# Designing a nanobody against a DUF4145 domain-containing protein

The target is a DUF4145 domain-containing protein from the Terrabacteria group.

Target sequence: MDRIEVRTILEASDHQAEWLPVRGLGRRFVDVPHPICDAASEAYACYSIRSYRAAILLARSVIEAVAKDKGLTSGTLSSKIDHLAEVAELPGLLVETAHEIRHLGNEMALGDFVADVTEEECDDVLAFMSSLLQYIYQMPAHLTRYREAREARRANGRDGR

Starting nanobody, numbered sequentially rather than by an antibody scheme: QVQLQESGGGLVQAGGSLRLSCAASGHTSSLAAIGWFRQAPGKEREFVGAIRLISGYLSYADSVKDRFTISRDNAKNTVYLEMNNLKPEDTAVYYCAAKKSIYGTSSDIGGYDYWGQGTQVTVSS

The predicted pose of the binder on its target:
Amino acid sequence: MDRIEVRTILEASDHQAEWLPVRGLGRRFVDVPHPICDAASEAYACYSIRSYRAAILLARSVIEAVAKDKGLTSGTLSSKIDHLAEVAELPGLLVETAHEIRHLGNEMALGDFVADVTEEECDDVLAFMSSLLQYIYQMPAHLTRYREAREARRANGRDGR
Amino acid sequence: QVQLQESGGGLVQAGGSLRLSCAASGHTSSLAAIGWFRQAPGKEREFVGAIRLISGYLSYADSVKDRFTISRDNAKNTVYLEMNNLKPEDTAVYYCAAKKSIYGTSSDIGGYDYWGQGTQVTVSS
Repeated sequence: MDRIEVRTILEASDHQAEWLPVRGLGRRFVDVPHPICDAASEAYACYSIRSYRAAILLARSVIEAVAKDKGLTSGTLSSKIDHLAEVAELPGLLVETAHEIRHLGNEMALGDFVADVTEEECDDVLAFMSSLLQYIYQMPAHLTRYREAREARRANGRDGR
Repeated sequence: QVQLQESGGGLVQAGGSLRLSCAASGHTSSLAAIGWFRQAPGKEREFVGAIRLISGYLSYADSVKDRFTISRDNAKNTVYLEMNNLKPEDTAVYYCAAKKSIYGTSSDIGGYDYWGQGTQVTVSS
């Protein structure tokens, strides 16, 4: 009864009332730690419903959480990015891009919502976030599984003798 | 420093096709976008289309949508502008440009830091 009654009220409100999507379309981040994976997926869900400022703020939170996961819990986000670059041996391009995203995220947090965030800017931020997670978590995990499979094949070959 | 070199311009009949190339060299790893602009005689330089290098996001001016396609070859550090169903009004000098910052839209000419020399495209009727 309650769900049907809520639906009826929404349909009767005015001619702009519409059935909104339950949630956006997130992405799966295999081999990424659970809290980080969830936030990254939510950033893409926000992007899919054109909530670009929310997506960028979540992407910034993912960078913070990655730094925390690597033991970097104090200081500015700027110093965390630089230290993360050293600890994780990040390529210079990723470091430069992380600082650009930090700056954009500061604009979102400090602004009075005057400047619009474009889809293409948000897409770049999320693509960078995905690349960072791929470099730090997903590629190492894939390499580990590849090495284990190769060692298992060598062991089987020896047993067949 | 980044250097950009356009090629592939020329004379083509209306309804024809042409593919422009933008070869990038130098410190290209820090680029955020490659854009195509054009300038007809007596007119201001206008946006044609762009590709965001991090995400692959594509944007086009309304006047060229569905006729022009942007693609890239990362191995050659080259971006292409494939122009189909060309019209006389497409006659212009075509420039590729590179944007360092992820800020701002790809259509904003003021956001581009490096420019090529341009290549002439002439569409005859």

All structures and binding effects described here are computed predictions, not experimental measurements.

## S106R

Q: What happens when Ser106, in the binder's CDR3, becomes arginine?

A: Predicted binding is greatly reduced. Ser106 hydrogen-bonds to target Glu120 through both its backbone and its side chain. Arginine might seem a natural partner for glutamate, but the model finds no reliable pose, suggesting that the long side chain does not fit. The starting design remains the baseline, the design each candidate is built from and compared with.

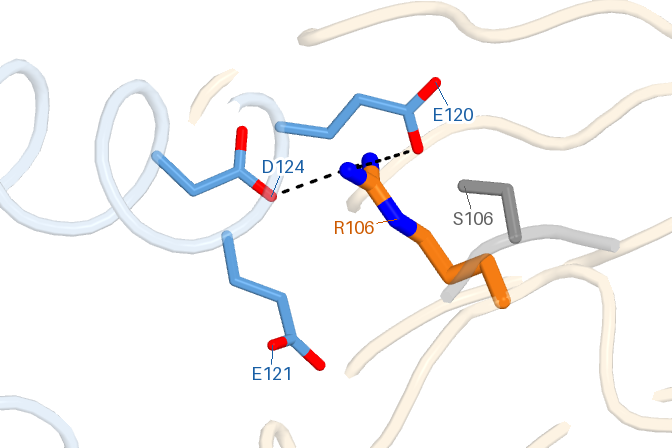
S106R near Glu120, Glu121 and Asp124, with the old side chain gray, the new one orange and target residues blue. Dashes in these pictures mark polar contacts in a single prediction; the description keeps to bonds found in a majority of the models.

## S106L

Q: How does leucine fare at the same position?

A: This candidate is far less likely to bind, by the model, and cannot be placed with confidence. Leucine has no hydroxyl to offer target Glu120 and would put a hydrophobic group beside its charge. Ser106 stays.

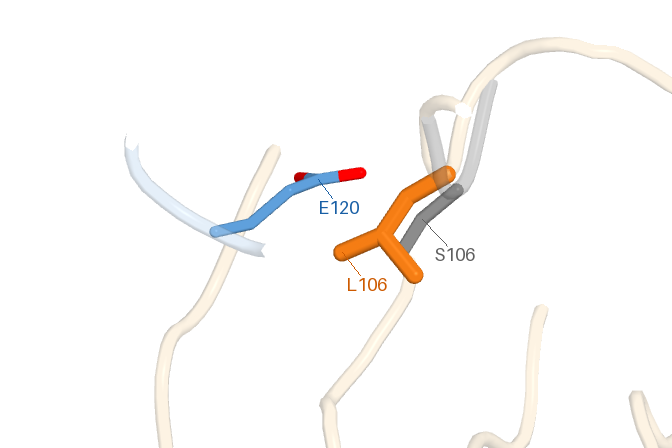
S106L overlaid on the baseline pose, beside target Glu120.

## S106K

Q: What about lysine in place of Ser106?

A: Predicted affinity decreases sharply, again with no dependable pose. Lysine is flexible and complements target Glu120 in charge, but that apparently cannot replace a short, well-placed hydrogen bond. The change is dropped.

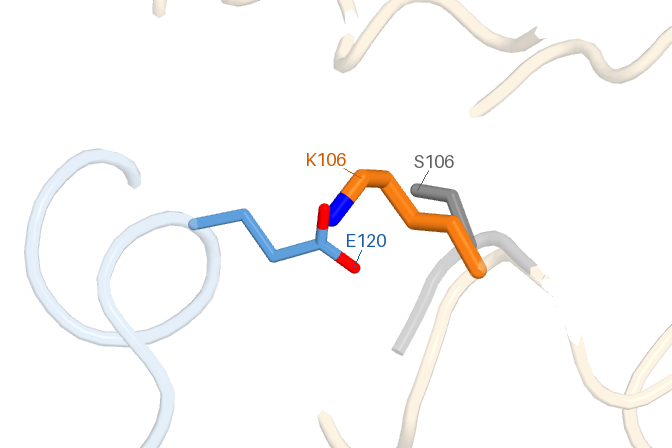
S106K overlaid on the baseline pose, beside target Glu120.

## Y57L

Q: What follows from replacing Tyr57, in the binder's CDR2, with leucine?

A: The candidate is far inferior by the score. Tyr57 rests against target Glu119, Glu120 and Asp123, an acidic stretch of helix. With leucine the binding mode becomes uncertain, perhaps because a branched, wholly nonpolar side chain suits this surface less than a flat ring bearing a polar group. The baseline stands.

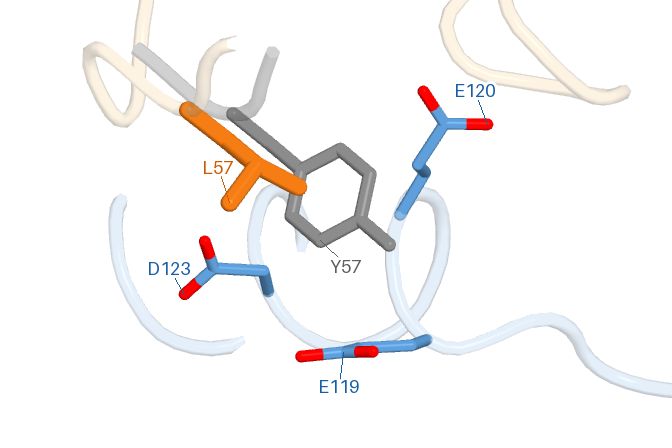
Y57L with target Glu119, Glu120 and Asp123.

## R52T

Q: What is the effect of turning the binder's CDR2 residue Arg52 into threonine?

A: The nanobody is predicted to bind much more weakly. Arg52 lies against target Glu120 and Asp124 and forms salt bridges with both. Threonine is short and neutral, so it could replace neither the reach nor the charge, and no convincing complex emerges. Arg52 is kept.

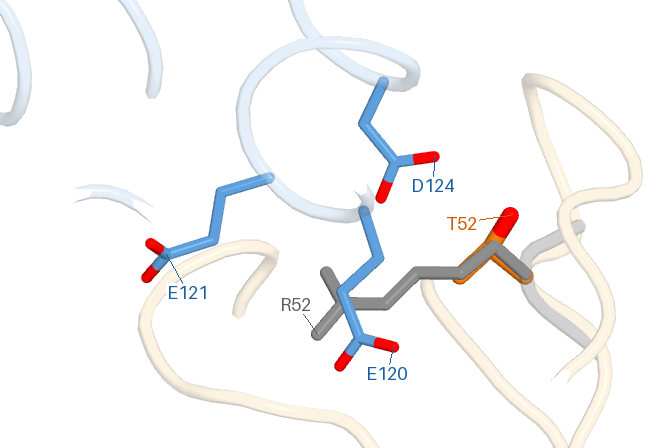
R52T overlaid on the baseline pose, near target Glu120, Glu121 and Asp124.

## S55K and Y57E

Q: How does the binder respond when CDR2 takes lysine at 55 and glutamate at 57 together?

A: Predicted binding is heavily reduced. In the baseline, Ser55 touches target Asp123 and hydrogen-bonds to Asp124, while Tyr57 covers the neighboring acids. Glutamate could be repelled there, and lysine could be too long for the serine's place. With two changes and no trustworthy pose, the blame cannot be assigned, and neither is retained.

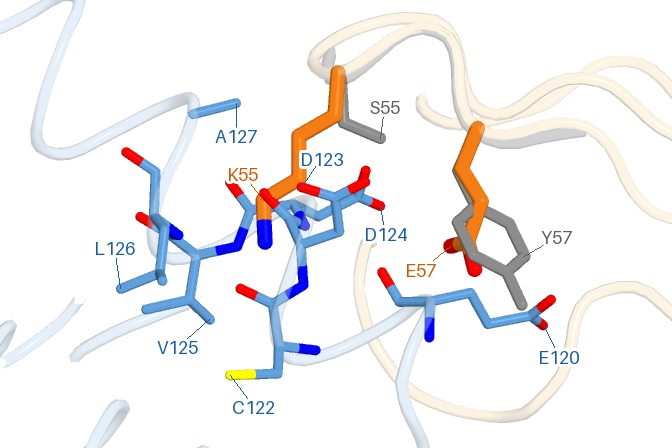
S55K and Y57E overlaid on the baseline pose, near target residues including Glu120, Asp123, Asp124 and Ala127.

## S106Y

Q: What does tyrosine do in place of the binder's Ser106?

A: The model rates this candidate far less likely to bind and gives it no settled pose. Tyrosine has a hydroxyl, but at the far end of a large ring, probably out of position for target Glu120. Every replacement so far is larger than serine, which points to limited room. The baseline is unchanged.

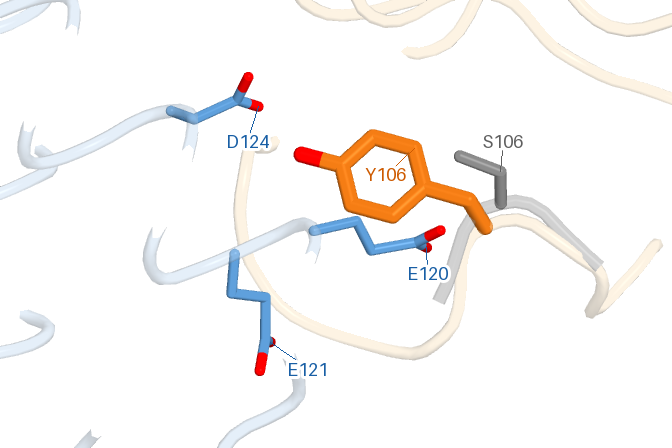
S106Y overlaid on the baseline pose, near target Glu120, Glu121 and Asp124.

## I54L

Q: What happens when Ile54, in the binder's CDR2, becomes its isomer leucine?

A: Predicted binding is improved. Ile54 contacts target Asp124, Ala127 and Phe128. Leu54 keeps Ala127 and Phe128 and, in this model, trades Asp124 for Thr97. Leucine branches farther from the backbone, which may let it settle better into this largely nonpolar helical patch.

CDR3 also adjusts: binder Ser101 gains a hydrogen bond to target Glu100, while binder Ile102 and Thr105 lose touch with target Ile101 and Thr118, respectively. I54L enters the baseline.

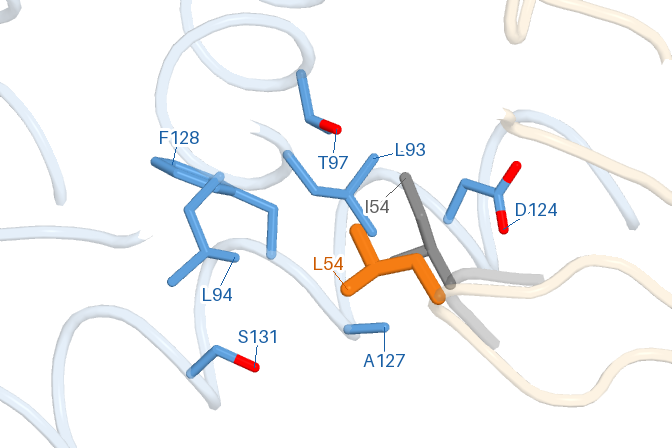
I54L among target residues including Leu93, Thr97, Asp124, Ala127 and Phe128.

## Y57H

Q: With Leu54 in place, how does histidine compare with tyrosine at binder position 57?

A: Predicted affinity increases. His57 still lies against target Glu119 and Glu120, and it makes a hydrogen bond to Asp123, which tyrosine only leans on. A compact ring with a hydrogen-bond donor seems well matched to this acidic surface, and leucine offers neither feature. Y57H is carried forward.

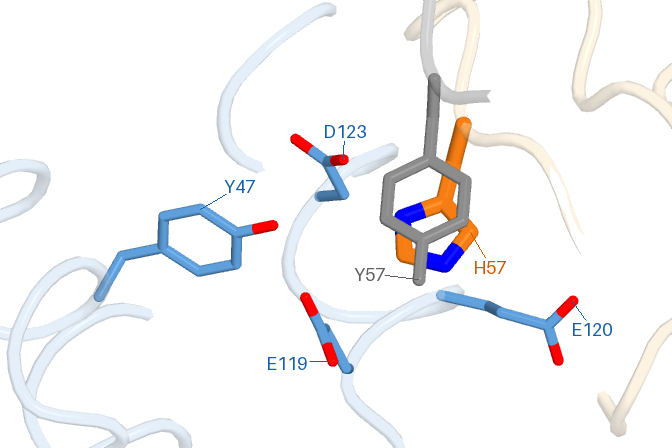
Y57H with target Tyr47, Glu119, Glu120 and Asp123.

## I102V and Y103R

Q: What comes of putting valine at 102 and arginine at 103 in the binder's CDR3?

A: Predicted binding is essentially unchanged. Binder Ile102 contacts target Glu100 and Asp124, with a backbone hydrogen bond to Glu100, whereas the smaller valine keeps only the packing against Glu100. Binder Tyr103 touches target Leu104. Arginine preserves that contact, reaches Glu100 and forms salt bridges with Glu107 and Glu121. Binder His57 also packs against target Asp123.

Gains at 103 may offset losses at 102, or the new salt bridges may simply be worth little. Neither change is adopted.

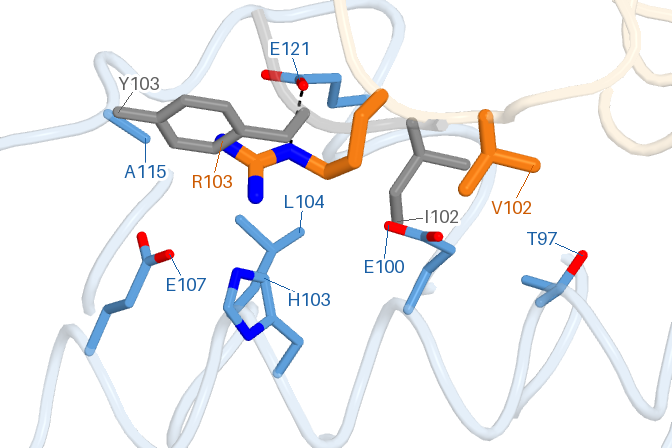
I102V and Y103R near target residues including Glu100, Leu104, Glu107 and Glu121.

## I102Y and Y103D

Q: What if those two binder positions take tyrosine and aspartate instead?

A: The candidate is predicted to bind more tightly. Tyr102 gives up the backbone hydrogen bond but spreads across target Thr97, Glu100, Ile101 and Asp124. Asp103 leaves target Leu104 to pack and form a salt bridge with Arg102, in a target loop, although it also sits near the like charge of Glu121. Binder His57 gains a hydrogen bond to target Tyr47 and packs against Asp123.

Broader coverage and the new charge pair plausibly outweigh the repulsion, but neither change is tested alone. Both join the baseline.

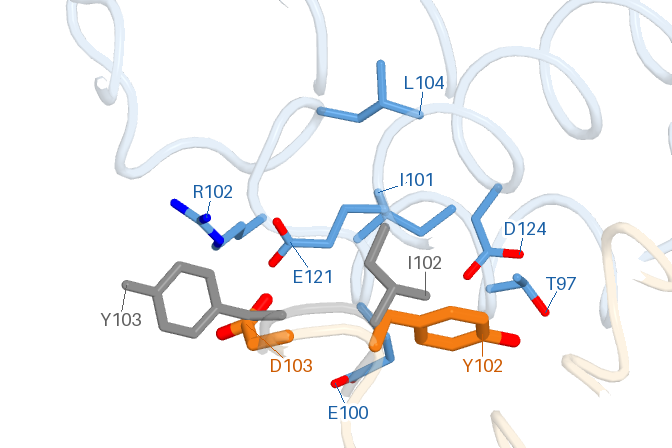
I102Y and Y103D near target residues including Thr97, Glu100, Ile101, Arg102, Glu121 and Asp124.

## R52Y

Q: How does this baseline respond to tyrosine in place of binder Arg52?

A: It becomes far inferior by the score. Arg52 now rests on target Glu120 and forms its salt bridge with Asp124. Tyrosine supplies bulk and a hydroxyl without positive charge, and the model cannot dock it reliably. Size alone appears insufficient, so arginine stays.

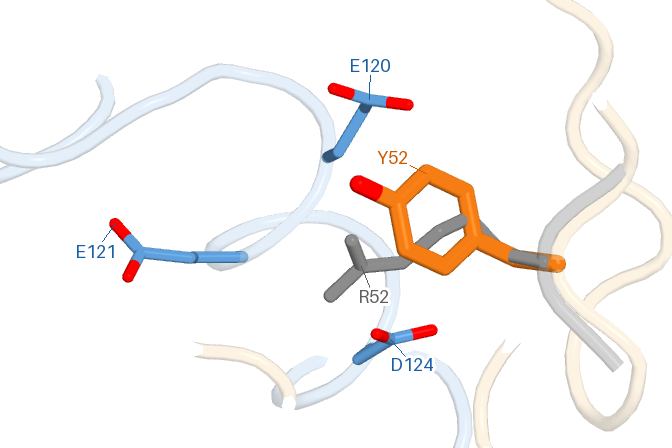
R52Y overlaid on the baseline pose, near target Glu120, Glu121 and Asp124.

## R52H

Q: And histidine at binder position 52?

A: Predicted affinity decreases steeply, and the pose is again uncertain. Histidine is shorter than arginine and mostly uncharged at neutral pH, making it an unlikely salt-bridge partner for target Asp124. Together with threonine and tyrosine, it suggests that this position needs length and positive charge. The change is discarded.

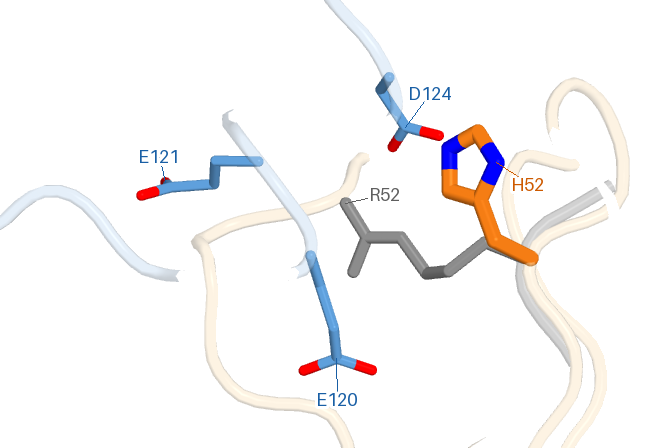
R52H overlaid on the baseline pose, near target Glu120, Glu121 and Asp124.

## S106Y in the current baseline

Q: What does tyrosine at binder position 106 do now that CDR2 and CDR3 have both changed?

A: Predicted binding is once more greatly reduced, with no credible pose. Ser106 still holds target Glu120 through its backbone and hydroxyl, and the changes elsewhere do not seem to have made room for a ring. Serine remains.

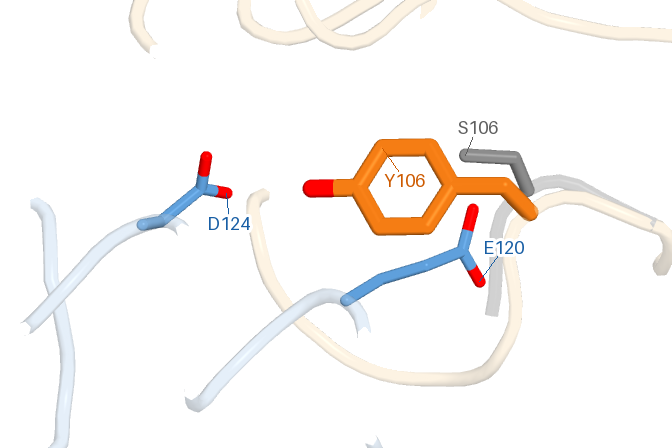
S106Y overlaid on the current baseline pose, near target Glu120 and Asp124.

## L54I

Q: What happens if binder Leu54 returns to isoleucine?

A: The nanobody is predicted to bind far more weakly. Leu54 here touches target Thr97, Asp124, Ala127 and Phe128, while isoleucine retains only Ala127 and Phe128. Farther away, binder His57 loses its hydrogen bond to target Tyr47, and binder Asp103 loses its packing and salt bridge with target Arg102.

This reversal isolates leucine's contribution and suggests that its shape helps seat both binder loops. Leu54 is kept.

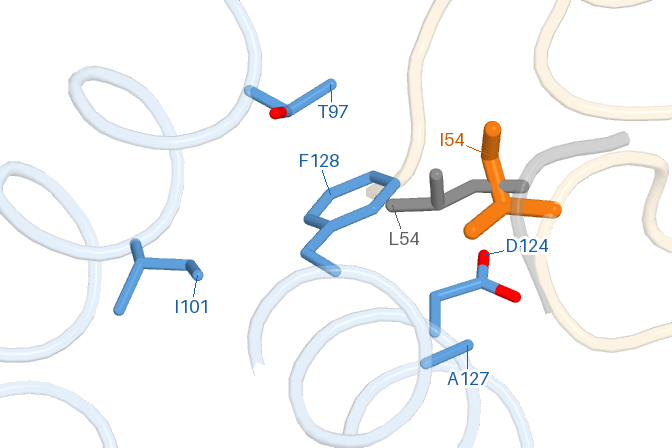
L54I with target Thr97, Ile101, Asp124, Ala127 and Phe128.

## G104Q

Q: What is the result of replacing Gly104, in the binder's CDR3, with glutamine?

A: By the model, this candidate is much less likely to bind. The backbone hydrogen bond from position 104 to target Glu121 survives, and binder Arg52 gains a salt bridge with target Glu120. However, binder Asp103 moves away from target Glu121 and loses its salt bridge with target Arg102, and the bond between binder His57 and target Tyr47 disappears.

The local contact does not explain the drop. Glycine may permit a loop shape that glutamine disturbs. Gly104 stays.

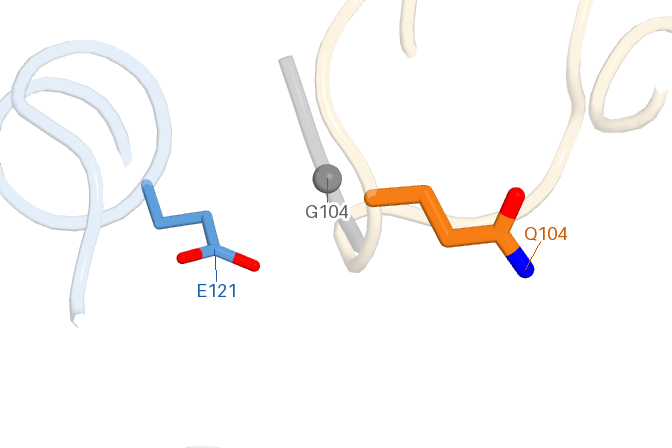
G104Q beside target Glu121.

## The resulting design

The best design carries I54L, Y57H, I102Y and Y103D. It is far superior to the starting nanobody by the score, and its interface is predicted with confidence.

Final sequence: QVQLQESGGGLVQAGGSLRLSCAASGHTSSLAAIGWFRQAPGKEREFVGAIRLLSGHLSYADSVKDRFTISRDNAKNTVYLEMNNLKPEDTAVYYCAAKKSYDGTSSDIGGYDYWGQGTQVTVSS

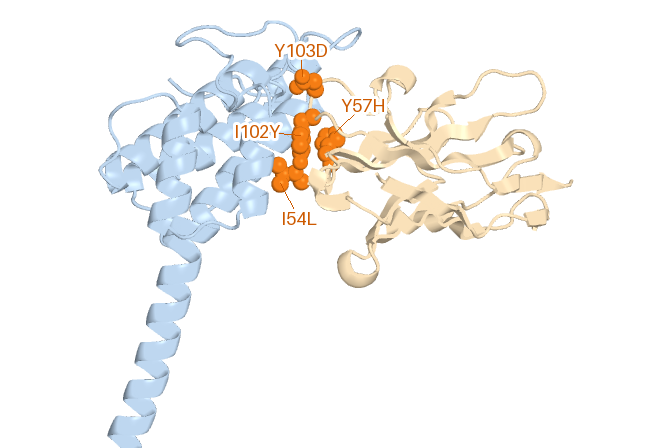
The final complex, with the target pale blue, the binder pale orange and side chains that differ from the start as orange spheres.

## What this target wants from a binder

The predictions favor a binder built around the target's acidic helix from Glu119 to Asp124. In CDR2, they favor long, positively charged Arg52 for the salt bridge to Asp124, and a polar ring at 57, with histidine bonding to Asp123 and Tyr47. Binder Ser55 and Ser59 add hydrogen bonds to target Asp124 and Glu120, respectively, though neither is tested alone. Beside these acids, the patch of target Thr97, Ala127 and Phe128 is better served by leucine than isoleucine at binder position 54.

In CDR3, the model prefers Tyr102 and Asp103 as a pair, with the ring covering target Thr97, Glu100, Ile101 and Asp124 and the acid meeting target Arg102. It also favors small residues nearby: Gly104, whose backbone bonds to target Glu121, and Ser106, which holds target Glu120.

The predictions argue against bulk at binder positions 104 and 106, short or neutral replacements for Arg52, isoleucine at 54, leucine at 57, and the combination of Lys55 with Glu57. Although the target surface is acidic, no candidate that adds lysine or arginine improves predicted binding, so charge appears to help only where the side chain also fits.